User: The target is the Inhibitor I9 domain-containing protein from Tremella mesenterica.

Target sequence: MSDQKQVIIRFRKSASEEEKQHVLESLKAKGAKVVNTDNVDSQFFPFVVVTLPENQYGALAQDFSSGDHPVVQHIEEDQKVSIQ

Starting antibody Fv, with heavy (HC) and light (LC) chains each numbered sequentially: VH: QVQLVQSGGEVKKPGASVKVSCKASGYTIQYHIMSWVRQAPGQGLEWMGWILAILRKINYEQKFQGRVTMTTDTSTGTAYMELRSLTSDDTAVYYCARAAHLKRGGSSSLLYDVWGQGTTVTVSS VL: DIQLTQSPDSLAVSLGERATINCKSSQSLYYSNYQRNDLAWYQQKPGQPPKLLIYWASNRASGVPDRFSGSGSGTDFTLTISSLQAEDVAVYYCQQDYTLSPTFGGGTKVDIK

Predicted complex (target, then binder):
């Protein structure tokens, strides 16, 4: 059983509702579970939070972080960091 | 039921600091923008800043930059606003306010659907 | 910063009469991506926090009576109370959420004549 990672998916502001939903369905097909979608349509910071199997995170990070993806701006692992 | 409960009123001397707490219940605090808004006696509303804890994003109004710190403790569901170097001009009621998630349009915005009860801070020599 | 100017500063209206409050923005609040105006109205009664009445210029928030309506576009916005009730005595604020640095109007005090 692979560990789960909590991951933040940042969408481009230009992304349509349909495009973002398509990305979410694609992530679910790869074993993602949705944690929070309250900000998916934020005018400032559109994002969702999912959990992913750890063995899927590296590949998805490479797919999304190149800067070329038309819908996803980037992904990042949700990290517990104290900010002072 | 979504609720924001703030810490009690405080009396401070000029030059001191104040830290106001805002306990959230009925929702998960880090997924919503939390704003701080103050109101001096007989005056209007003044936005001070906001925090979106999940993204570690903070935006302070320019006049408070350098003397305000906004934080969120996600383990207790509590937001904090600390204001330093107080003057008599800082005498006000301080509110925390949650940014709404509006179903129609689906957009998160800087509209405040839930407010704390307010914390009166009095700065007097 | 986007400045919001409310007028009048105060008004007195007889019970059952119409109250009209104006808010003017220093720049357009029309957000073309969503085809909406990012202007809200709040009601604040003495000793209470503000309460959201209207969002996106014309949408009533949940639980807000039908006598409250918002209108306007671009830079000029209006809050109308079609038939003033005693419980509507309050200060009303407009607020822009067009930018990441929201601002409020100066407020309009509504009293019974």
């Amino acid at each position: 059983m692979s560990d789960q990672k909590q991951v933040i998916i940042r969408f481009r502001k230009s992304a349509s509702e349909e495009e973002k939903q398509h990305v979410l369905e694609s992530l679910k097909a790869k074993g993602a579970k949705v944690v929070n979608t309250d900000n998916v349509d934020s005018q400032f910071f559109p994002f969702v939070v999912v959990t992913l199997p750890e063995n899927q995170y590296g590949a998805l990070a490479q797919d999304f972080s190149s800067g070329d993806h038309p819908v996803v701006q980037h992904i990042e692992e949700d990290q517990k960091v104290s900010i002072q | 039921q979504v609720q924001l409960v703030q810490s009690g009123g405080e009396v401070k001397k000029p030059g001191a600091s104040v830290k106001v707490s805002c306990k959230a219940s009925g929702y998960t605090i880090q997924y919503h923008i939390m704003s701080w808004v103050r109101q001096a006696p007989g005056q209007g509303l003044e936005w001070m800043g906001w925090i979106l804890a999940i993204l570690r994003k903070i935006n302070y109004e320019q006049k408070f930059q350098g003397r305000v710190t906004m934080t969120t403790d996600t383990s207790t569901g509590t937001a904090y606003m600390e204001l330093r170097s107080l003057t008599s001009d800082d005498t006000a009621v301080y509110y925390c306010a949650r940014a709404a998630h509006l179903k129609r349009g689906g957009s998160s915005s800087l509209l405040y659907d839930v407010w704390g009860q307010g914390t009166t801070v009095t700065v007097s020599s | 910063d986007i400045q919001l100017t409310q007028s009048p500063d105060s008004l007195a209206v007889s019970l059952g009469e119409r109250a009209t409050i104006n808010c003017k923005s220093s720049q357009s609040l029309y957000y073309s991506n969503y085809q909406r105006n990012d202007l809200a109205w709040y009601q604040q009664k003495p000793g209470q926090p503000p309460k959201l009445l209207i969002y996106w210029a014309s949408n009533r928030a949940s639980g807000v009576p039908d006598r409250f309506s918002g209108s306007g576009s671009g830079t000029d916005f209006t809050l109308t109370i079609s038939s003033l009730q005693a419980e509507d005595v309050a200060v009303y604020y407009c607020q822009q959420d067009y930018t990441l640095s929201p601002t409020f109007g100066g407020g309009t005090k509504v009293d019974i004549k």

Expert: All structures and binding outcomes here are computational estimates, and none has been measured.

User: What does LC Y34->E do?

Expert: Predicted affinity is about the same. In CDR-L1, LC Y34 rests against target Q43, while the glutamate finds no lasting partner, so that contact seems dispensable. The starting design remains the current lead.

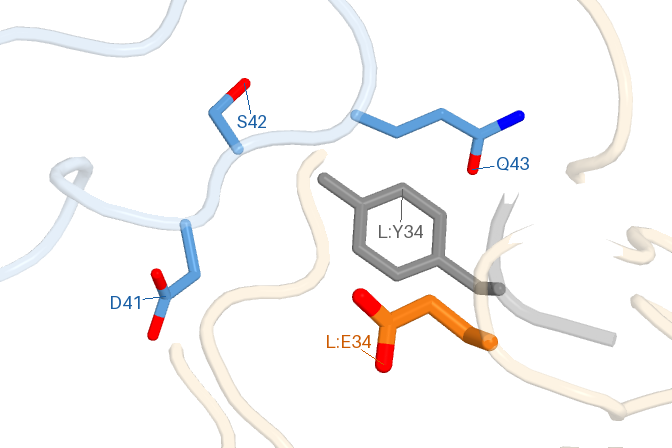
LC Y34->E near target D41, S42 and Q43, with the old side chain gray, the new one orange and target residues blue. In every panel, a dashed line is a polar contact in that particular model; a bond that most other predictions lack is treated as absent in the text.

User: How about HC G105->R + LC L100->T?

Expert: Predicted affinity increases, and this mutant becomes the current lead. HC G105 in CDR-H3 only grazes target D41, whereas the long arginine lies against target E17, a helix residue of opposite charge. In CDR-L3, threonine keeps the leucine's contacts with target F44 and F45. HC H101 also gains a hydrogen bond to target N39, and LC Y34 leaves target Q43. Neither substitution can be credited alone.

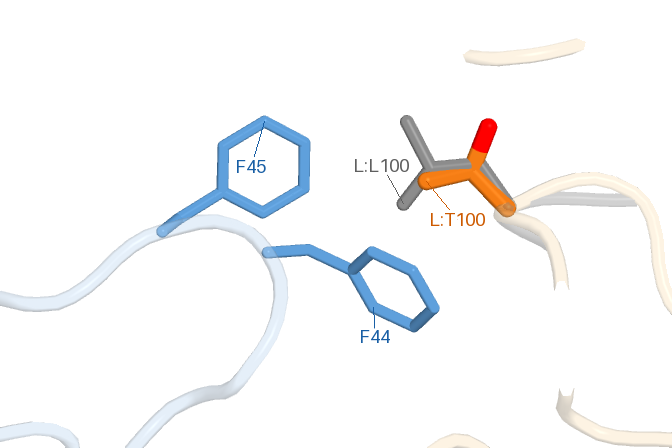
LC L100->T beside target F44 and F45.

User: What happens with HC L52->F?

Expert: It is predicted to boost binding. The CDR-H2 leucine meets only target F45, but phenylalanine reaches both F45 and F47. The larger ring probably covers this aromatic patch more fully. This mutant is now the current lead.

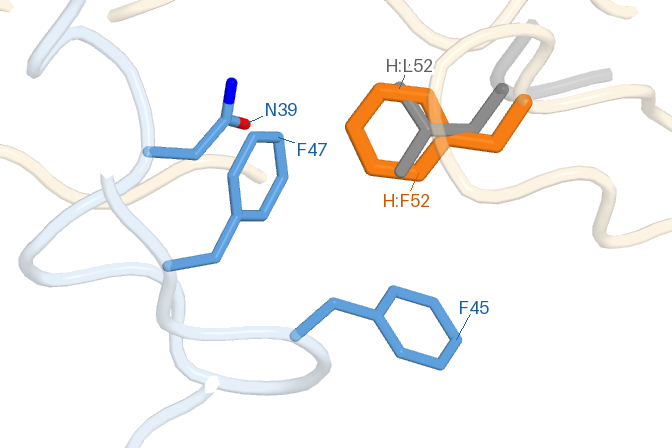
HC L52->F with target N39, F45 and F47.

User: And HC Y31->I + HC S108->I?

Expert: Predicted binding is far weaker, so the current lead stays. HC Y31 in CDR-H1 sits against target N36 and makes a backbone hydrogen bond to N39, while HC S108 in CDR-H3 skims target N39, S42, Q43 and F44. The mutant cannot be placed reliably on the target, so its contacts offer no explanation.

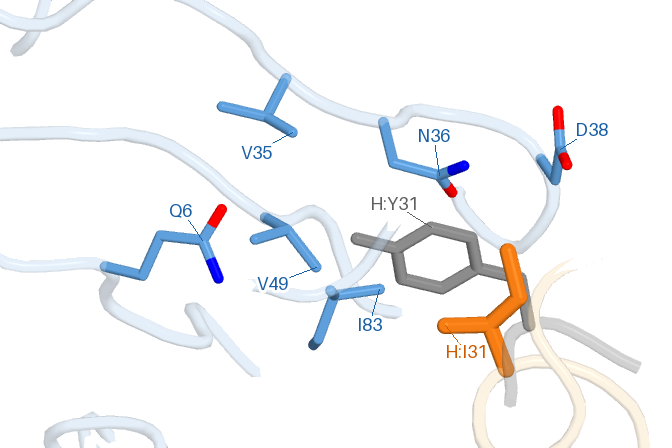
HC Y31->I with target Q6, V35, N36, D38, V49 and I83.

User: What does HC S108->I do by itself?

Expert: Predicted affinity falls sharply, and the substitution is dropped. Isoleucine presses on target S42, where serine only brushes the loop. A bulky nonpolar group probably fits poorly beside these mostly polar residues. This could account for the preceding loss, leaving the effect of HC Y31->I unknown.

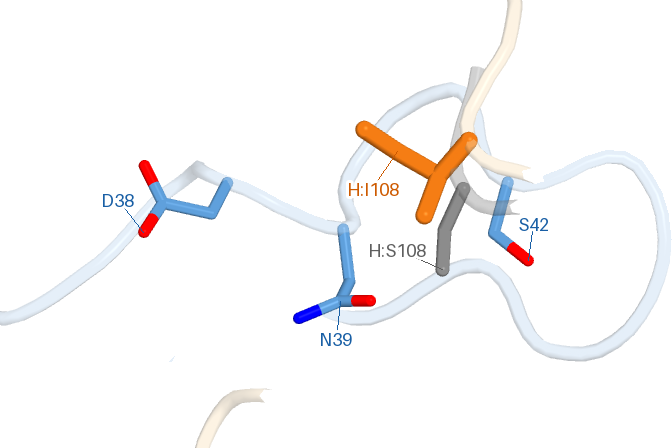
HC S108->I near target D38, N39 and S42.

User: How does HC F52->S + HC K57->V fare?

Expert: The pair is computed to be strongly unfavorable and is not kept. HC F52 covers target F45 and F47, and HC K57 leans on F45, though close to the like-charged target R10. Neither replacement holds a contact. Uncovering the aromatic patch apparently outweighs both relief of that repulsion and a new salt bridge from HC R56 to target E76.

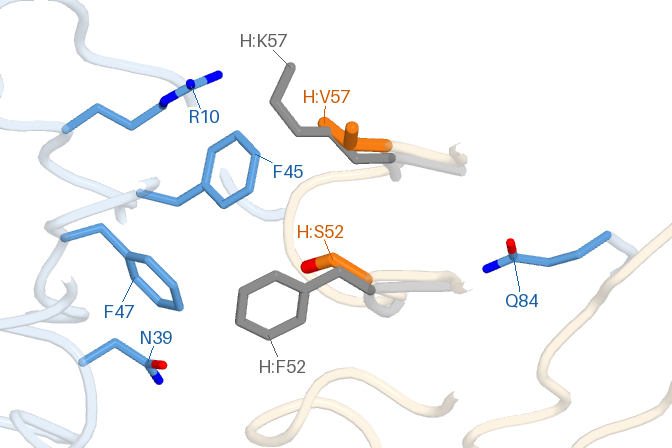
HC F52->S + HC K57->V with target R10, N39, F45, F47 and Q84.

User: What about HC S108->L + LC Y31->L?

Expert: Predicted affinity decreases greatly, leaving the current lead in place. HC L108 bears on target S42, replacing serine's light touch, while LC L31 retains little of the tyrosine's contact with target Q43. The result fits a dislike of bulk at HC 108, although the LC substitution may contribute.

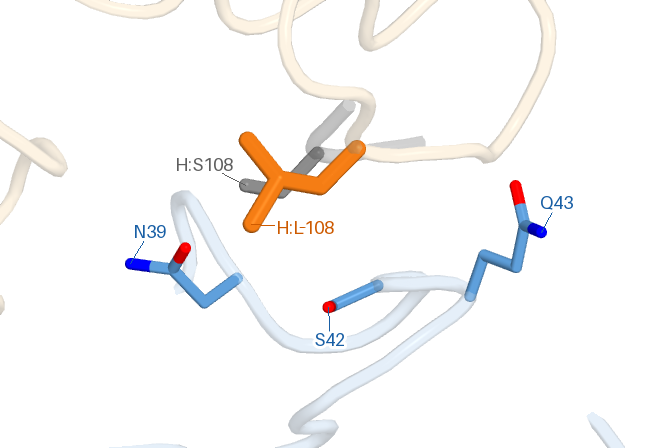
HC S108->L beside target N39, S42 and Q43.

User: What follows from HC F52->L + HC R56->G?

Expert: This is predicted to diminish binding, and it is set aside. Leucine keeps target F45 but loses F47, and glycine gives up the arginine's hydrogen bond to target Q79. Undoing the earlier gain at HC 52 plausibly contributes; the cost at HC 56 is not isolated.

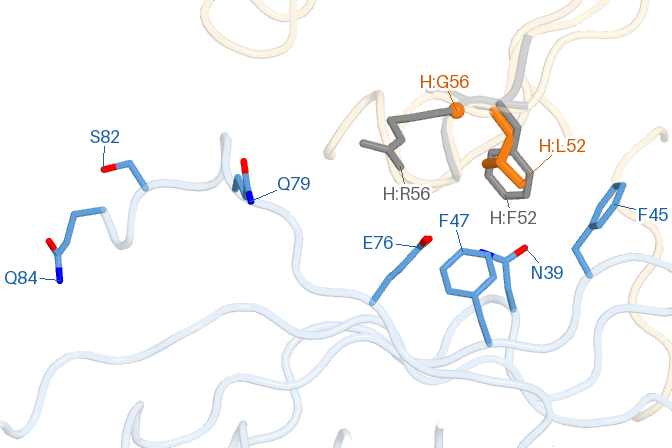
HC F52->L + HC R56->G with target residues including F45, F47, E76 and Q79.

User: And HC I58->D?

Expert: Predicted binding is essentially unchanged, and the current lead stands. Neither residue at this CDR-H2 position consistently touches the target, which may be why the new charge is tolerated.

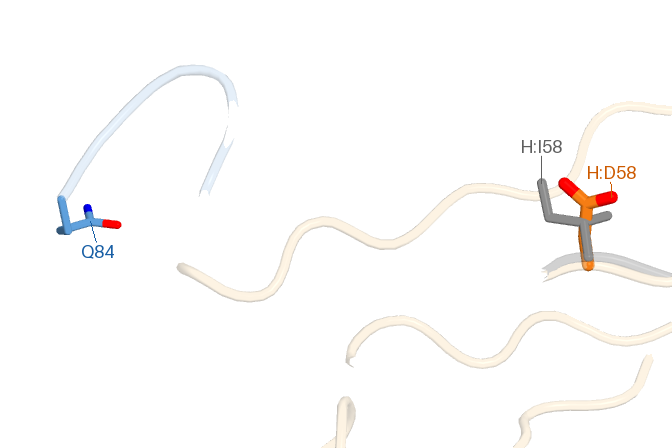
HC I58->D with target Q84.

User: What does LC T99->S do?

Expert: It is computed to be neutral and is not carried forward. Both small hydroxyl side chains just graze target F44. Neighboring LC T100 loses its contact with target F45 at no evident cost.

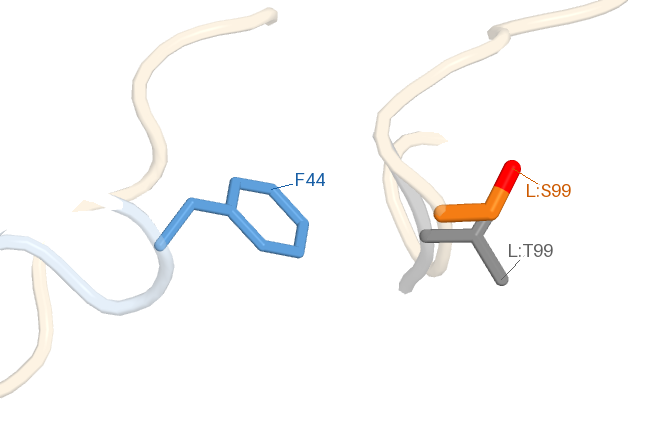
LC T99->S near target F44.

User: How about HC Q30->R?

Expert: Predicted affinity rises, making this mutant the current lead. The CDR-H1 glutamine has no stable partner, but arginine forms a salt bridge with target D78 and lies along target K80. Those gains seem to outweigh repulsion from the lysine's positive charge.

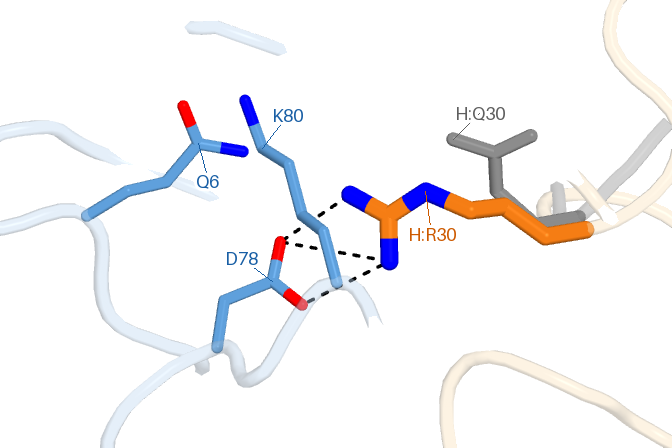
HC Q30->R with target Q6, D78 and K80.

User: What happens with LC Y34->F?

Expert: Predicted affinity holds level, so the current lead keeps its tyrosine. That residue is now largely disengaged, whereas phenylalanine settles against target Q43. Elsewhere, HC R56 loses its hydrogen bond to target Q79. As with glutamate, the choice at LC 34 appears to matter little.

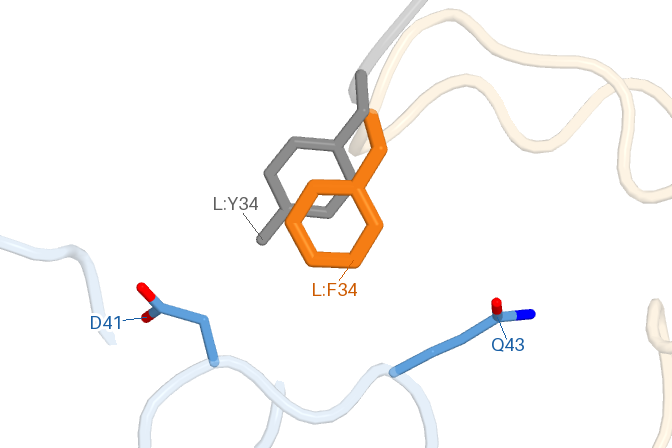
LC Y34->F near target D41 and Q43.

User: And HC R30->A + HC I54->A?

Expert: Predicted binding is much weaker, and the mutant is discarded. HC A30 loses the salt bridge to target D78 and the contact with K80. HC I54 in CDR-H2 nestles against target strand residues I8 and F47, which alanine scarcely reaches. Contacts with target Q79, S42 and Q43 also go, and new ones from HC Y31 to target Q6, V49 and D78 do not compensate. Either truncation, or both, could be responsible.

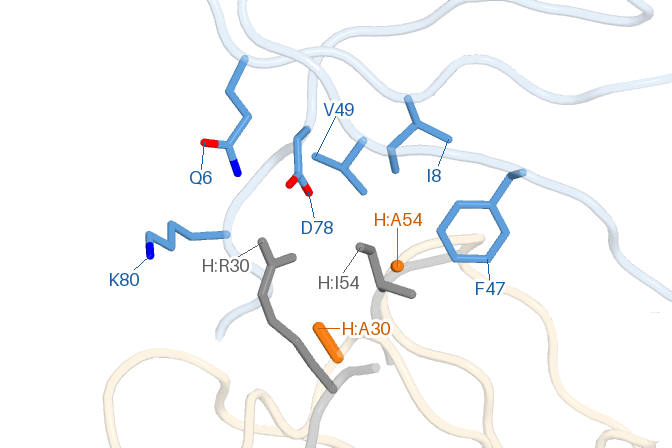
HC R30->A + HC I54->A with target Q6, I8, F47, V49, D78 and K80.

User: What about HC I54->L?

Expert: Predicted affinity falls steeply, so isoleucine stays. Leucine still meets target I8 and F47, while HC R56 loses its bond to target Q79 and LC D97 gains a backbone hydrogen bond to target Q43. These contacts do not explain so large a loss. Perhaps isoleucine's branching near the backbone fits this surface in a way leucine cannot.

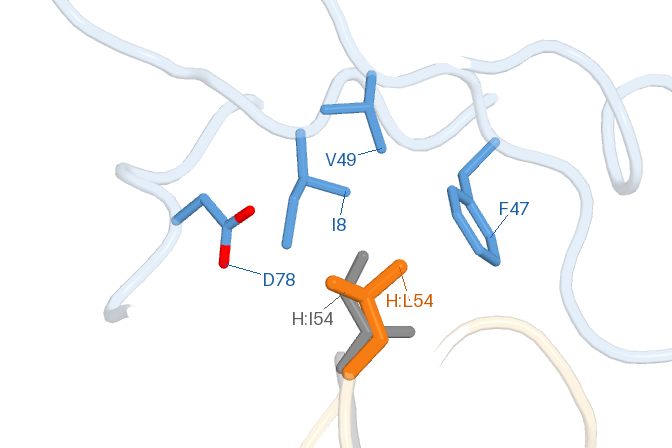
HC I54->L with target I8, F47, V49 and D78.

User: How does LC N33->K fare?

Expert: Predicted binding hardly moves, and the current lead is retained. Unlike the unengaged asparagine, lysine hydrogen-bonds to the backbone of target K13 and A15, and LC Y34 gains a bond to the backbone of target D41. Nearness to the positive target K20, or loss of the HC S108 contact with target S42, may offset this.

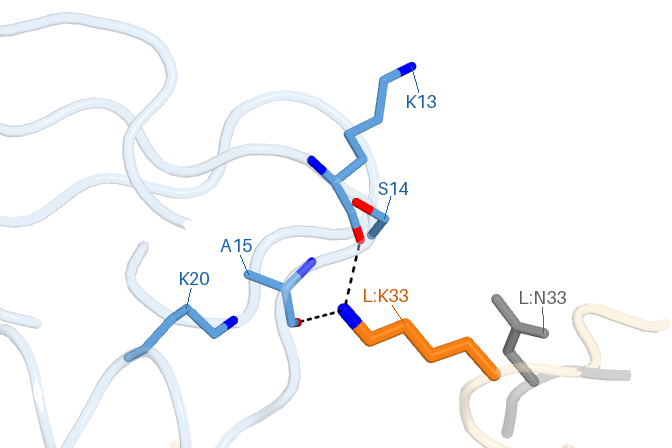
LC N33->K with target K13, S14, A15 and K20.

User: What does HC L55->V do?

Expert: It is computed to be unfavorable and is not adopted. The CDR-H2 leucine spans target I8, R10, F45 and F47, but valine reaches only F47. Among other shifts, HC R56 trades target Q79 for a salt bridge with E76, and HC I58 meets target Q84. Valine's shorter reach is the likely cause of the loss.

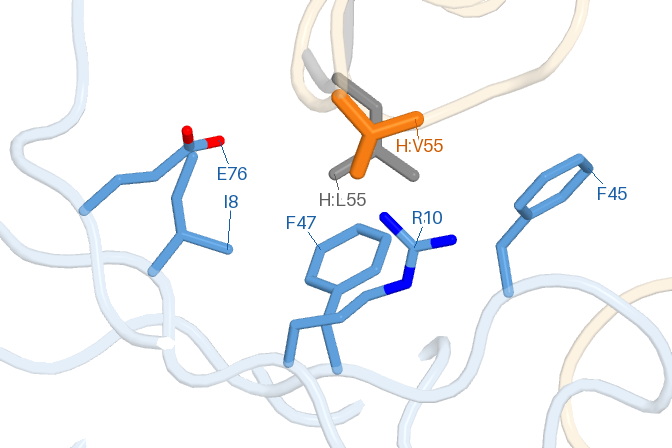
HC L55->V with target I8, R10, F45, F47 and E76.

User: And HC I29->L?

Expert: Predicted affinity stays much the same, and the current lead is unchanged. Neither CDR-H1 residue engages the target, which probably explains why this swap is tolerated here but not at HC 54.

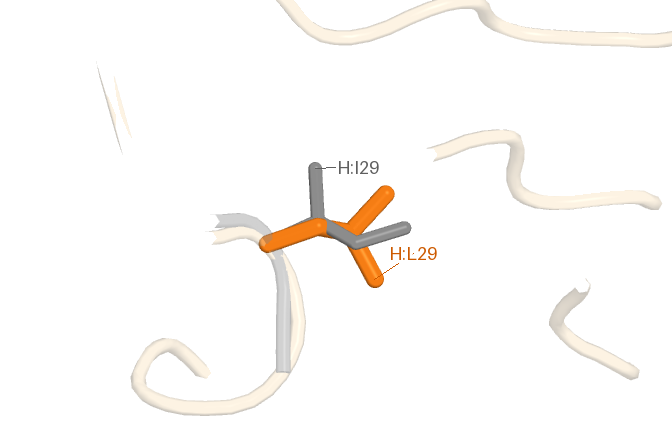
HC I29->L, with no target residue near enough to draw.

User: What happens with LC N33->K + LC Y34->F?

Expert: Together they are computed to be neutral, as each is alone, and neither is kept. Replacing unengaged residues, lysine bonds to the backbone of target K13 and A15, and phenylalanine rests on target D41 and Q43. HC contacts appear at target I83 and D38 and vanish at Q79 and S42. Extra contacts from these LC positions seem to add little.

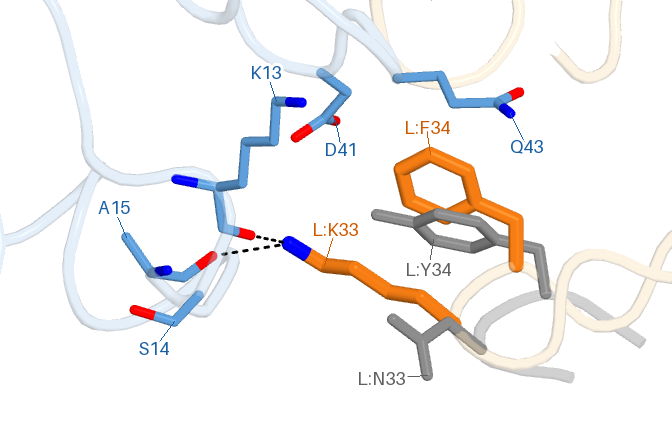
LC N33->K + LC Y34->F with target K13, S14, A15, D41 and Q43.

User: Which design is best overall?

Expert: The current lead, carrying HC Q30->R + HC L52->F + HC G105->R + LC L100->T. Its predicted binding is far stronger than the starting design's, and its interface is modelled with confidence.

Final sequence: VH: QVQLVQSGGEVKKPGASVKVSCKASGYTIRYHIMSWVRQAPGQGLEWMGWIFAILRKINYEQKFQGRVTMTTDTSTGTAYMELRSLTSDDTAVYYCARAAHLKRRGSSSLLYDVWGQGTTVTVSS VL: DIQLTQSPDSLAVSLGERATINCKSSQSLYYSNYQRNDLAWYQQKPGQPPKLLIYWASNRASGVPDRFSGSGSGTDFTLTISSLQAEDVAVYYCQQDYTTSPTFGGGTKVDIK

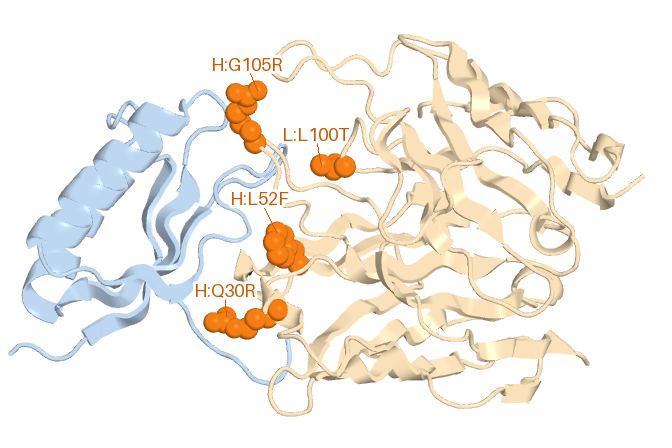
The final complex, with the target pale blue, the binder pale orange and side chains that differ from the start as orange spheres.

User: What does this target want from a binder?

Expert: The predictions favor closely fitted hydrophobic coverage of target I8, F45 and F47 by CDR-H2: an aromatic ring at HC 52, isoleucine at HC 54 and leucine at HC 55. They also favor arginine at HC 30, opposite target D78, and a small residue such as serine at HC 108, beside target S42. HC R105 near target E17 and LC T100 on target F44 and F45 are supported only as a pair. HC Y31, HC W50, LC Y31 and LC R36 also line the modelled interface, though their individual worth is untested.

The predictions argue against bulky aliphatic residues at HC 108 and against shrinking or reshaping the side chains at HC 52, 54 and 55, even conservatively. The substitutions tried at HC 29, HC 58, LC 33, LC 34 and LC 99 leave predicted affinity about the same, even when they add contacts.